A phenylalanine lies midway along the target strand that the starting binder, a 64-residue minibinder, paired with backbone to backbone. The target is a dipeptidylpeptidase IV N-terminal domain-containing protein from an Acidobacteriota bacterium. Every structure here was modelled, and every verdict on binding is a prediction drawn from those models, not a measurement.

Target sequence: MRPWSLPLDGEELRTRRRRRPRLLQHRIAFNRIGPIRTGLFIADADGRNEKSVLPAESLDYNASFSSDGRWIIFTSERAGSADIYWVHPDGSGLERLTSDPAYEDQAALSPDGSTLAFVSTRGSGMADIWLLDLATRGYRNLTNHPSNFRPSWSVPLGVD

Starting binder: MERAKVSAFRKDGELRVRIELEDGTVVFPPADSQVAVLSDEGRRYQIDARSIFGNVRVMVRRFR

Predicted structure:
Amino acid sequence: MRPWSLPLDGEELRTRRRRRPRLLQHRIAFNRIGPIRTGLFIADADGRNEKSVLPAESLDYNASFSSDGRWIIFTSERAGSADIYWVHPDGSGLERLTSDPAYEDQAALSPDGSTLAFVSTRGSGMADIWLLDLATRGYRNLTNHPSNFRPSWSVPLGVD
Amino acid sequence: MERAKVSAFRKDGELRVRIELEDGTVVFPPADSQVAVLSDEGRRYQIDARSIFGNVRVMVRRFR
Repeated sequence: MRPWSLPLDGEELRTRRRRRPRLLQHRIAFNRIGPIRTGLFIADADGRNEKSVLPAESLDYNASFSSDGRWIIFTSERAGSADIYWVHPDGSGLERLTSDPAYEDQAALSPDGSTLAFVSTRGSGMADIWLLDLATRGYRNLTNHPSNFRPSWSVPLGVD
Repeated sequence: MERAKVSAFRKDGELRVRIELEDGTVVFPPADSQVAVLSDEGRRYQIDARSIFGNVRVMVRRFR
């Protein structure tokens, strides 16, 4: 038996796990929907460690994450129309990404961070899917592109 | 495509929804909320949860 040679390689690999990278401390971002302002919040997936990202001073909704978790992309009416913004989870770096007076909503950033997809009524006045290239700030209309949908579920209150 | 398992419960006086996503991620957002999720496997979801007359309706969208 060779008891002295076995543990060294495995121990370093086990202590530096790569299956779950530590890119995010908070796994959900959300707006509460109610009779007053909603605010943007972040929390762990289990709902612990809830913190405010942005104050409840505007109507903000339909948030999504960038793939690297560094950005929360969302719709805000703080400039008078529904426009797309992004912000870091700590509340810094807030920037308006679209400024057309049309209705703009439901944005998602491409996995590589280069392209913003969103719904807009610009152009024809119909709700179409548009792309924004973040490097060039050029727009493209993808008319009739389906979005990814999941079935909705109804759950009776108090089922648990 | 994905199937989400959904149930509602109360915590500290607030109605919440337990949502299990296809990759095994479980989240517990408020029952009346719009939620962005970034899972351990790097999948991105957007969830709309609404309480409507004794029920909670949940819509889940997955991004590419």

That phenylalanine is target Phe30, and the binder's fourth strand ran alongside it. Each variant was built from, and compared with, the best design so far, called the reference. Replaced residues always belong to the binder, and the partners they touch to the target.

## Variant 1

In Glu14Asp+Leu15Val+Phe28Trp, Glu14 had formed a salt bridge with Arg32, Leu15 had no steady partner, and loop residue Phe28 had met Ala45 and Asp46. Predicted affinity was far lower than the reference's. Trp28 kept those contacts, but the pose shifted, Asp14 lost the bridge, and binder Arg16 lost its own to Glu50. Aspartate may have been too short.

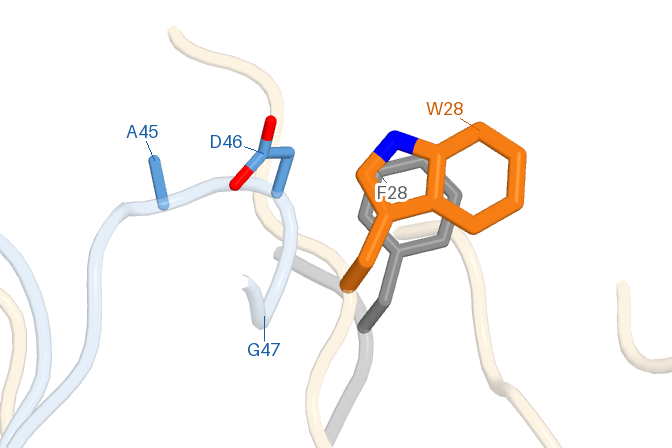
Phe28Trp beside target Ala45, Asp46 and Gly47, with the old side chain gray, the new one orange and target residues blue. Throughout, dashed lines are the polar contacts of just the one model drawn; the text counts only contacts that most of the models share.

## Variant 2

Pro30Glu+Val35Ala+Val58Ile changed Pro30, which rested on Phe30 and Arg32, Val35, which covered Ile28 and Phe30, and the noncontacting Val58. The binder was predicted to attach much less firmly. It could not be placed reliably, perhaps because its nonpolar cover over target Phe30 had thinned.

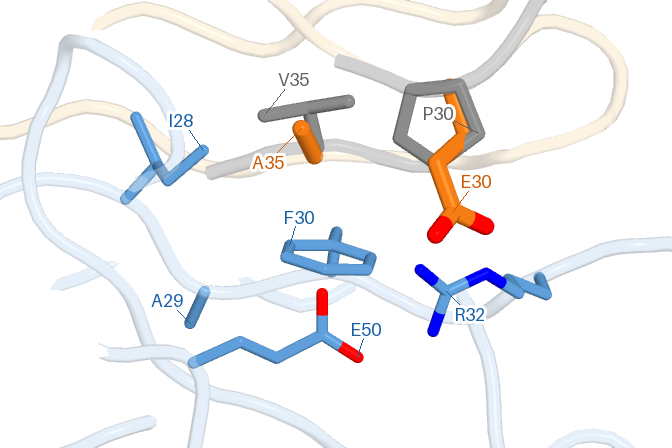
Pro30Glu and Val35Ala near target Ile28, Phe30 and Arg32, overlaid on the earlier pose.

## Variant 3

Arg50Phe replaced a fifth-strand residue lying against Ile33. Computed affinity turned out lower. Phe50 found no steady partner, and in the shifted pose binder Gln46 lost its hydrogen bond to Asn62. Arginine's flexible stem probably reached Ile33 better than a rigid ring.

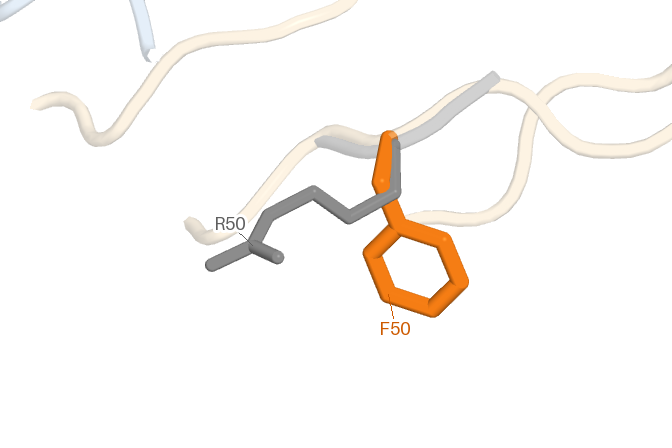
Arg50Phe, with the old binder overlaid on the new pose and no target residue near enough to draw.

## Variant 4

Of the residues altered by Ser7Ile+Asp40Glu+Arg57Val, only Asp40 had a steady contact, a salt bridge with Arg27. Binding was expected to fall sharply. No dependable pose emerged although position 40 kept its charge, and the contacts do not explain why.

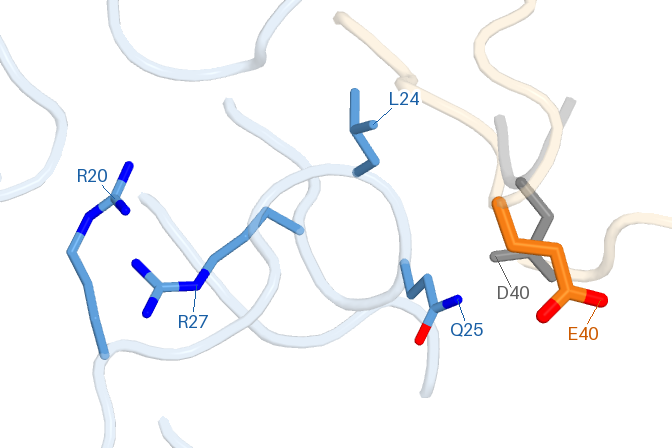
Asp40Glu near target Leu24, Gln25 and Arg27.

## Variant 5

Val26Ser+Asn55Ser+Arg61Gln involved little of the interface: Val26 grazed Ala45, and the others had no steady partners. The variant's modelled affinity was far lower. Its placement was uncertain; losing valine, which favors strands, may have unsettled the binder's fold.

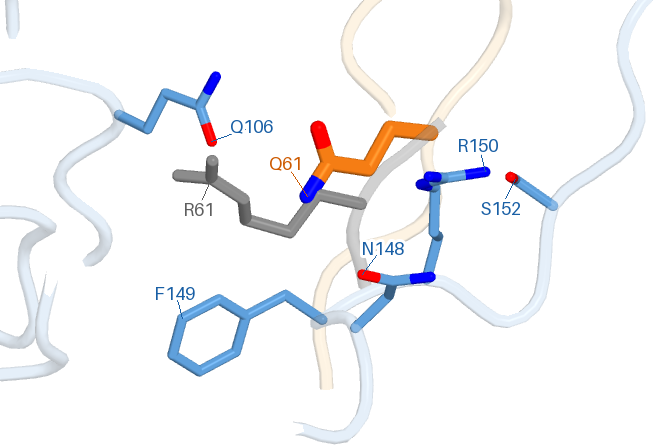
Arg61Gln near target Phe149, Arg150 and Ser152.

## Variant 6

Glu14Trp+Gln34His+Ala36Tyr changed the Arg32 bridge and both residues paired with the backbones of Asn31 and Ala29. Gln34 also bonded to Asn62, while Ala36 nestled against Ala63, Ser64 and Phe65. Attachment was predicted to be much weaker. No pose was trustworthy, and tyrosine plausibly overfilled the alanine's space.

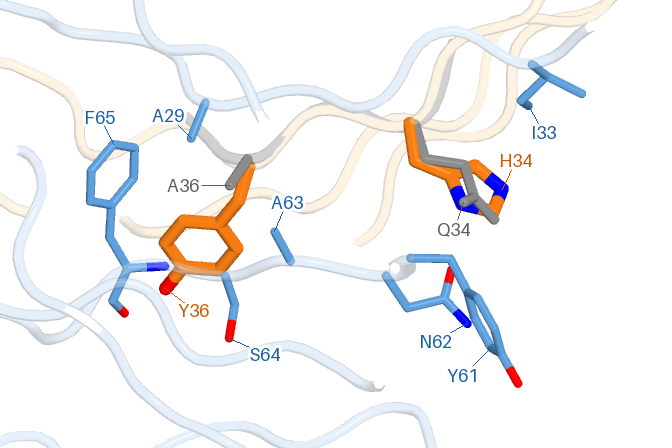
Gln34His and Ala36Tyr near target Ala29, Asn62 and Phe65, overlaid on the earlier pose.

## Variant 7

Asp40Ser removed the loop charge that paired with Arg27. Predicted affinity came out higher, and this became the reference. In a shifted pose, Ser40 lay against Leu24 and Gln25 and made hydrogen bonds involving the backbone at Leu24 and His26; binder Thr25 also reached His26. A small neutral residue apparently let the loops fit closely enough to outweigh the lost bridge.

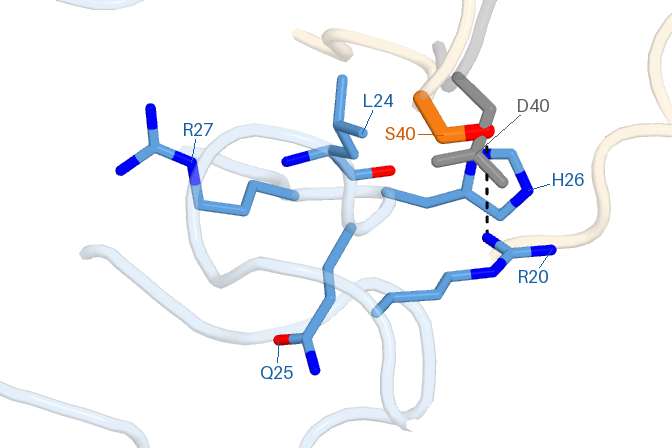
Asp40Ser beside target Leu24, Gln25, His26 and Arg27.

## Variant 8

In Glu14Leu+Arg44Glu+Val56Ala, Glu14 had bridged to Arg32, Val56 had brushed Leu157, and Arg44 had hydrogen-bonded to Ser67 and the backbones of Phe65 and Leu109. Binding was expected to drop steeply. The model settled on no clear pose. Glutamate cannot donate hydrogen bonds to backbone carbonyls as arginine can, which likely contributed.

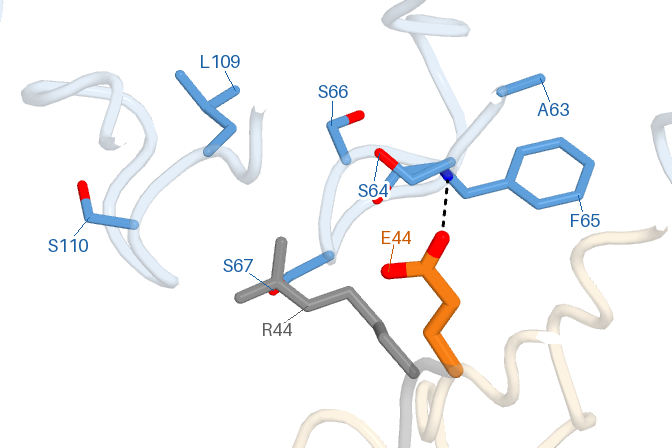
Arg44Glu near target Phe65, Ser67 and Leu109.

## Variant 9

Pro30Met+Val35Met+Ser39Leu altered the pair covering Phe30 and a serine that skimmed His26. Affinity appeared far lower in the prediction, with no reliable placement. Since smaller and longer residues at 35 had both accompanied losses, this patch may need a particular shape, though Pro30 changed each time too.

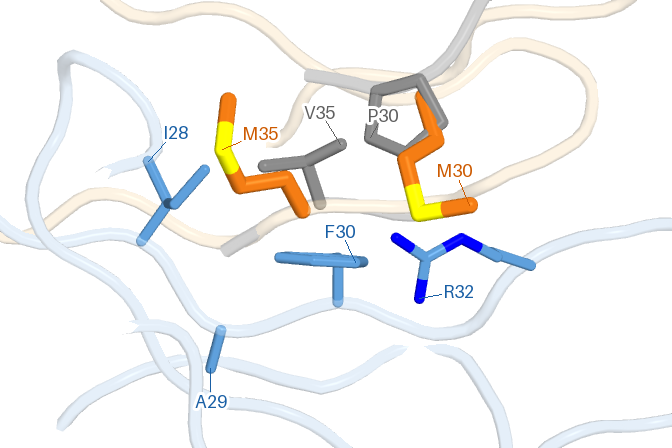
Pro30Met and Val35Met near target Ile28, Phe30 and Arg32, overlaid on the earlier pose.

## Variant 10

Gln34Tyr+Ser40Leu+Val56Ile replaced the partner of Asn31, Ile33 and Asn62, the serine beside Leu24, and a valine just reaching Leu157. The binder was predicted to hold far less firmly. Its position was unresolved; bulk at either 34 or 40 could have disrupted close hydrogen bonds.

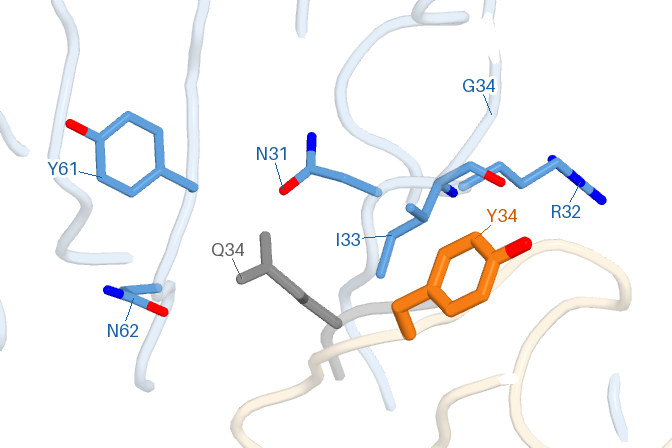
Gln34Tyr near target Asn31, Ile33 and Asn62, overlaid on the earlier pose.

## Variant 11

Before Ala4Gln+Glu14Met+Val27Ile, Ala4 grazed Trp153, Glu14 bridged to Arg32, and Val27 lay against Ile28 and Ala45. Computed affinity proved much lower. Ile27 kept its partners and Gln4 had none, while Met14 only skimmed Arg32 and binder Pro30 slipped off it. The missing negative charge is the likeliest cause.

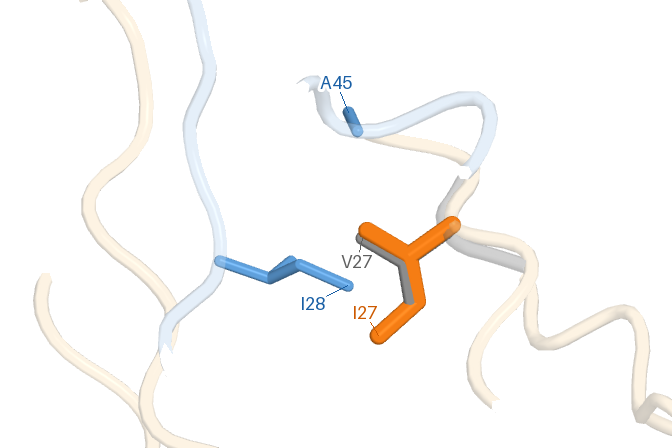
Val27Ile beside target Ile28 and Ala45, with the old binder overlaid on the new pose.

## Variant 12

Phe28Trp+Val37Leu+Val60Leu enlarged the residue at Ala45 and Asp46, a valine lightly touching Arg27, Ile28 and Phe65, and another resting on Trp153. Binding was expected to decrease. Trp28 kept its contacts, Leu37 met Ile28, and Leu60 paired with Leu157. However, the shifted pose cost binder Arg16 its Glu50 bridge and binder Val27 its Ile28 contact, which perhaps outweighed the gains.

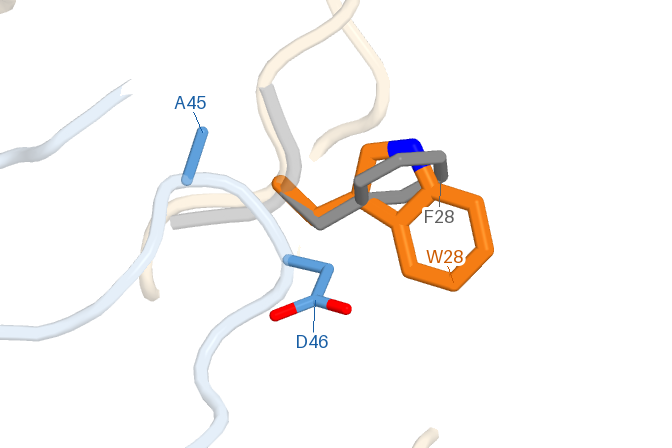
Phe28Trp beside target Ala45 and Asp46, with the old binder overlaid on the new pose.

## Variant 13

In Ser39Thr+Asn55Arg+Arg64Gln, Ser39 had brushed His26, Asn55 had no steady partner, and terminal Arg64 had brushed Pro111. Modelled affinity was higher, so all three were carried forward. Thr39 settled against His26, Arg55 remained unengaged, and the binder's tail formed backbone hydrogen bonds with Trp153 and Val155. Threonine's extra methyl or the tail pairing may have helped.

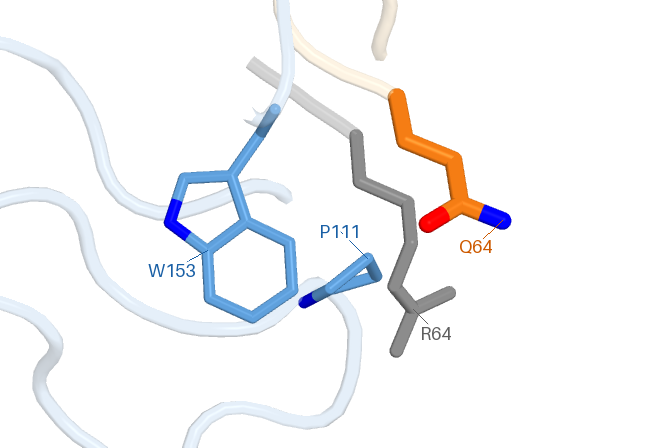
Arg64Gln beside target Pro111 and Trp153.

## Variant 14

Phe28Leu+Asp32Glu+Gln34Glu changed residues whose backbones bonded to Ala45, Ile33 and Asn31, respectively. Attachment was predicted to be far weaker. Leu28 kept its contacts, but Glu32 lost its backbone bond, Glu34 no longer leaned on Ile33, and the bridges from binder Glu14 and Arg16 disappeared. The new glutamates may have disturbed this end of the interface.

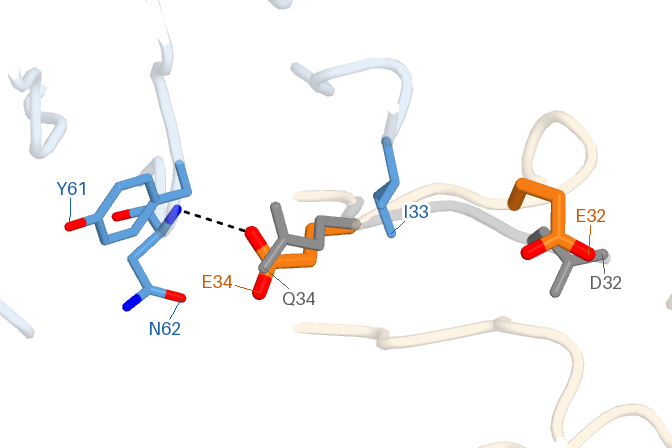
Gln34Glu and Asp32Glu near target Ile33, Tyr61 and Asn62, with the old binder overlaid on the new pose.

## Variant 15

Before Lys11Arg+Phe28Met+Phe63Leu, Lys11 grazed Gly47, Phe28 met Ala45 and Asp46, and Phe63 lay against Ser64, Ala108, Trp153 and Ser154. Predicted affinity turned out higher, making this the reference. Arg11 bonded to the Asp46 backbone and rested against Arg48 despite their like charges. Met28 kept the old contacts, while Leu63 traded packing for a backbone bond to Trp153 and the earlier tail bonds vanished. Arg11 plausibly helped, but was never tested alone.

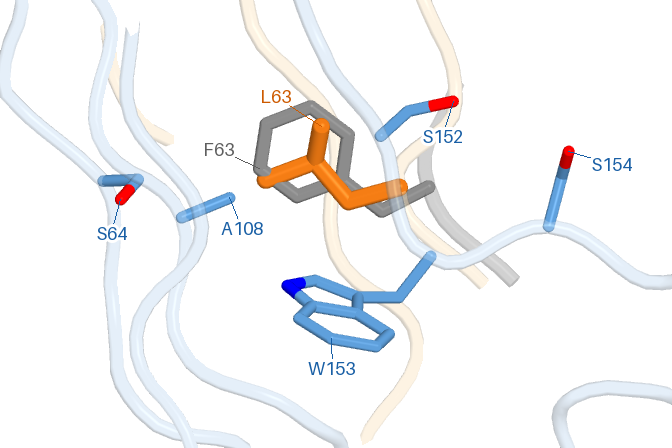
Phe63Leu near target Ser64, Ala108 and Trp153.

## Variant 16

Met28Arg+Leu38Met+Gln46Glu altered the residue at Ala45 and Asp46, a leucine against Leu23, Phe65 and Ser67, and a glutamine bonded to the Ala63 backbone. Binding was expected to weaken. Arg28 kept its contacts, and Met38 kept its Arg27 backbone bond but rested only on Phe65. Glu46 lost its hydrogen bond, probably because it lacks glutamine's donor group.

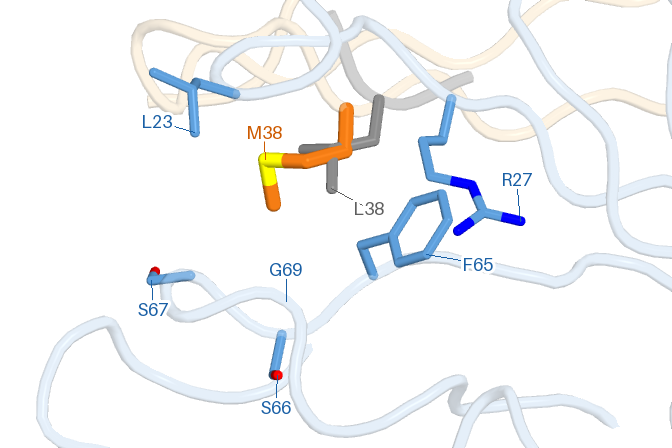
Leu38Met near target Leu23, Arg27, Phe65 and Ser67.

## What the target favors

Variant 15 was best overall, with a confidently modelled interface and far stronger predicted binding than the start. It carried Lys11Arg+Phe28Met+Ser39Thr+Asp40Ser+Asn55Arg+Phe63Leu+Arg64Gln, of which only Asp40Ser was tested alone.

Final binder: MERAKVSAFRRDGELRVRIELEDGTVVMPPADSQVAVLTSEGRRYQIDARSIFGRVRVMVRRLQ

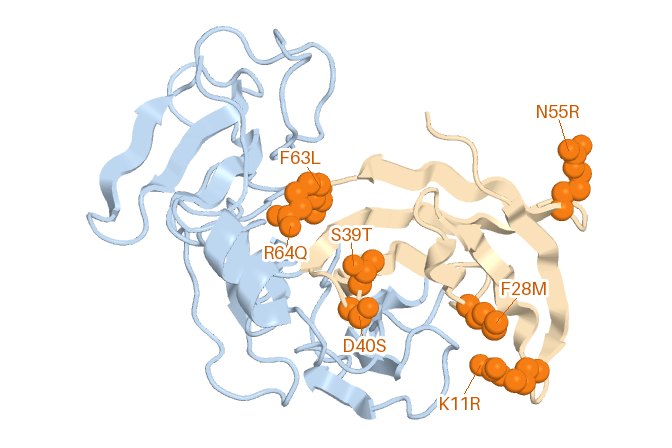
The final complex, with the target pale blue, the binder pale orange and side chains differing from the start as orange spheres.

The predictions favor a binder strand paired with target Arg27 through Asn31, with glutamine at 34, a tiny residue at 36 and leucine at 38. Compact nonpolar residues at binder positions 27, 30 and 35 cover target Ile28 and Phe30. Binder Arg44 and Gln46 donate hydrogen bonds to the target's loops, while Glu14 and Arg16 complement target Arg32 and Glu50. Binder position 40 suits a small neutral residue, and 50 suits arginine over phenylalanine. Position 28 kept its backbone bond with every side chain tried.

The predictions discourage replacing binder Glu14, adding bulk at 34, 36 or 40, and placing acids at 44 or 46, although each of those warnings rests on variants with several replacements.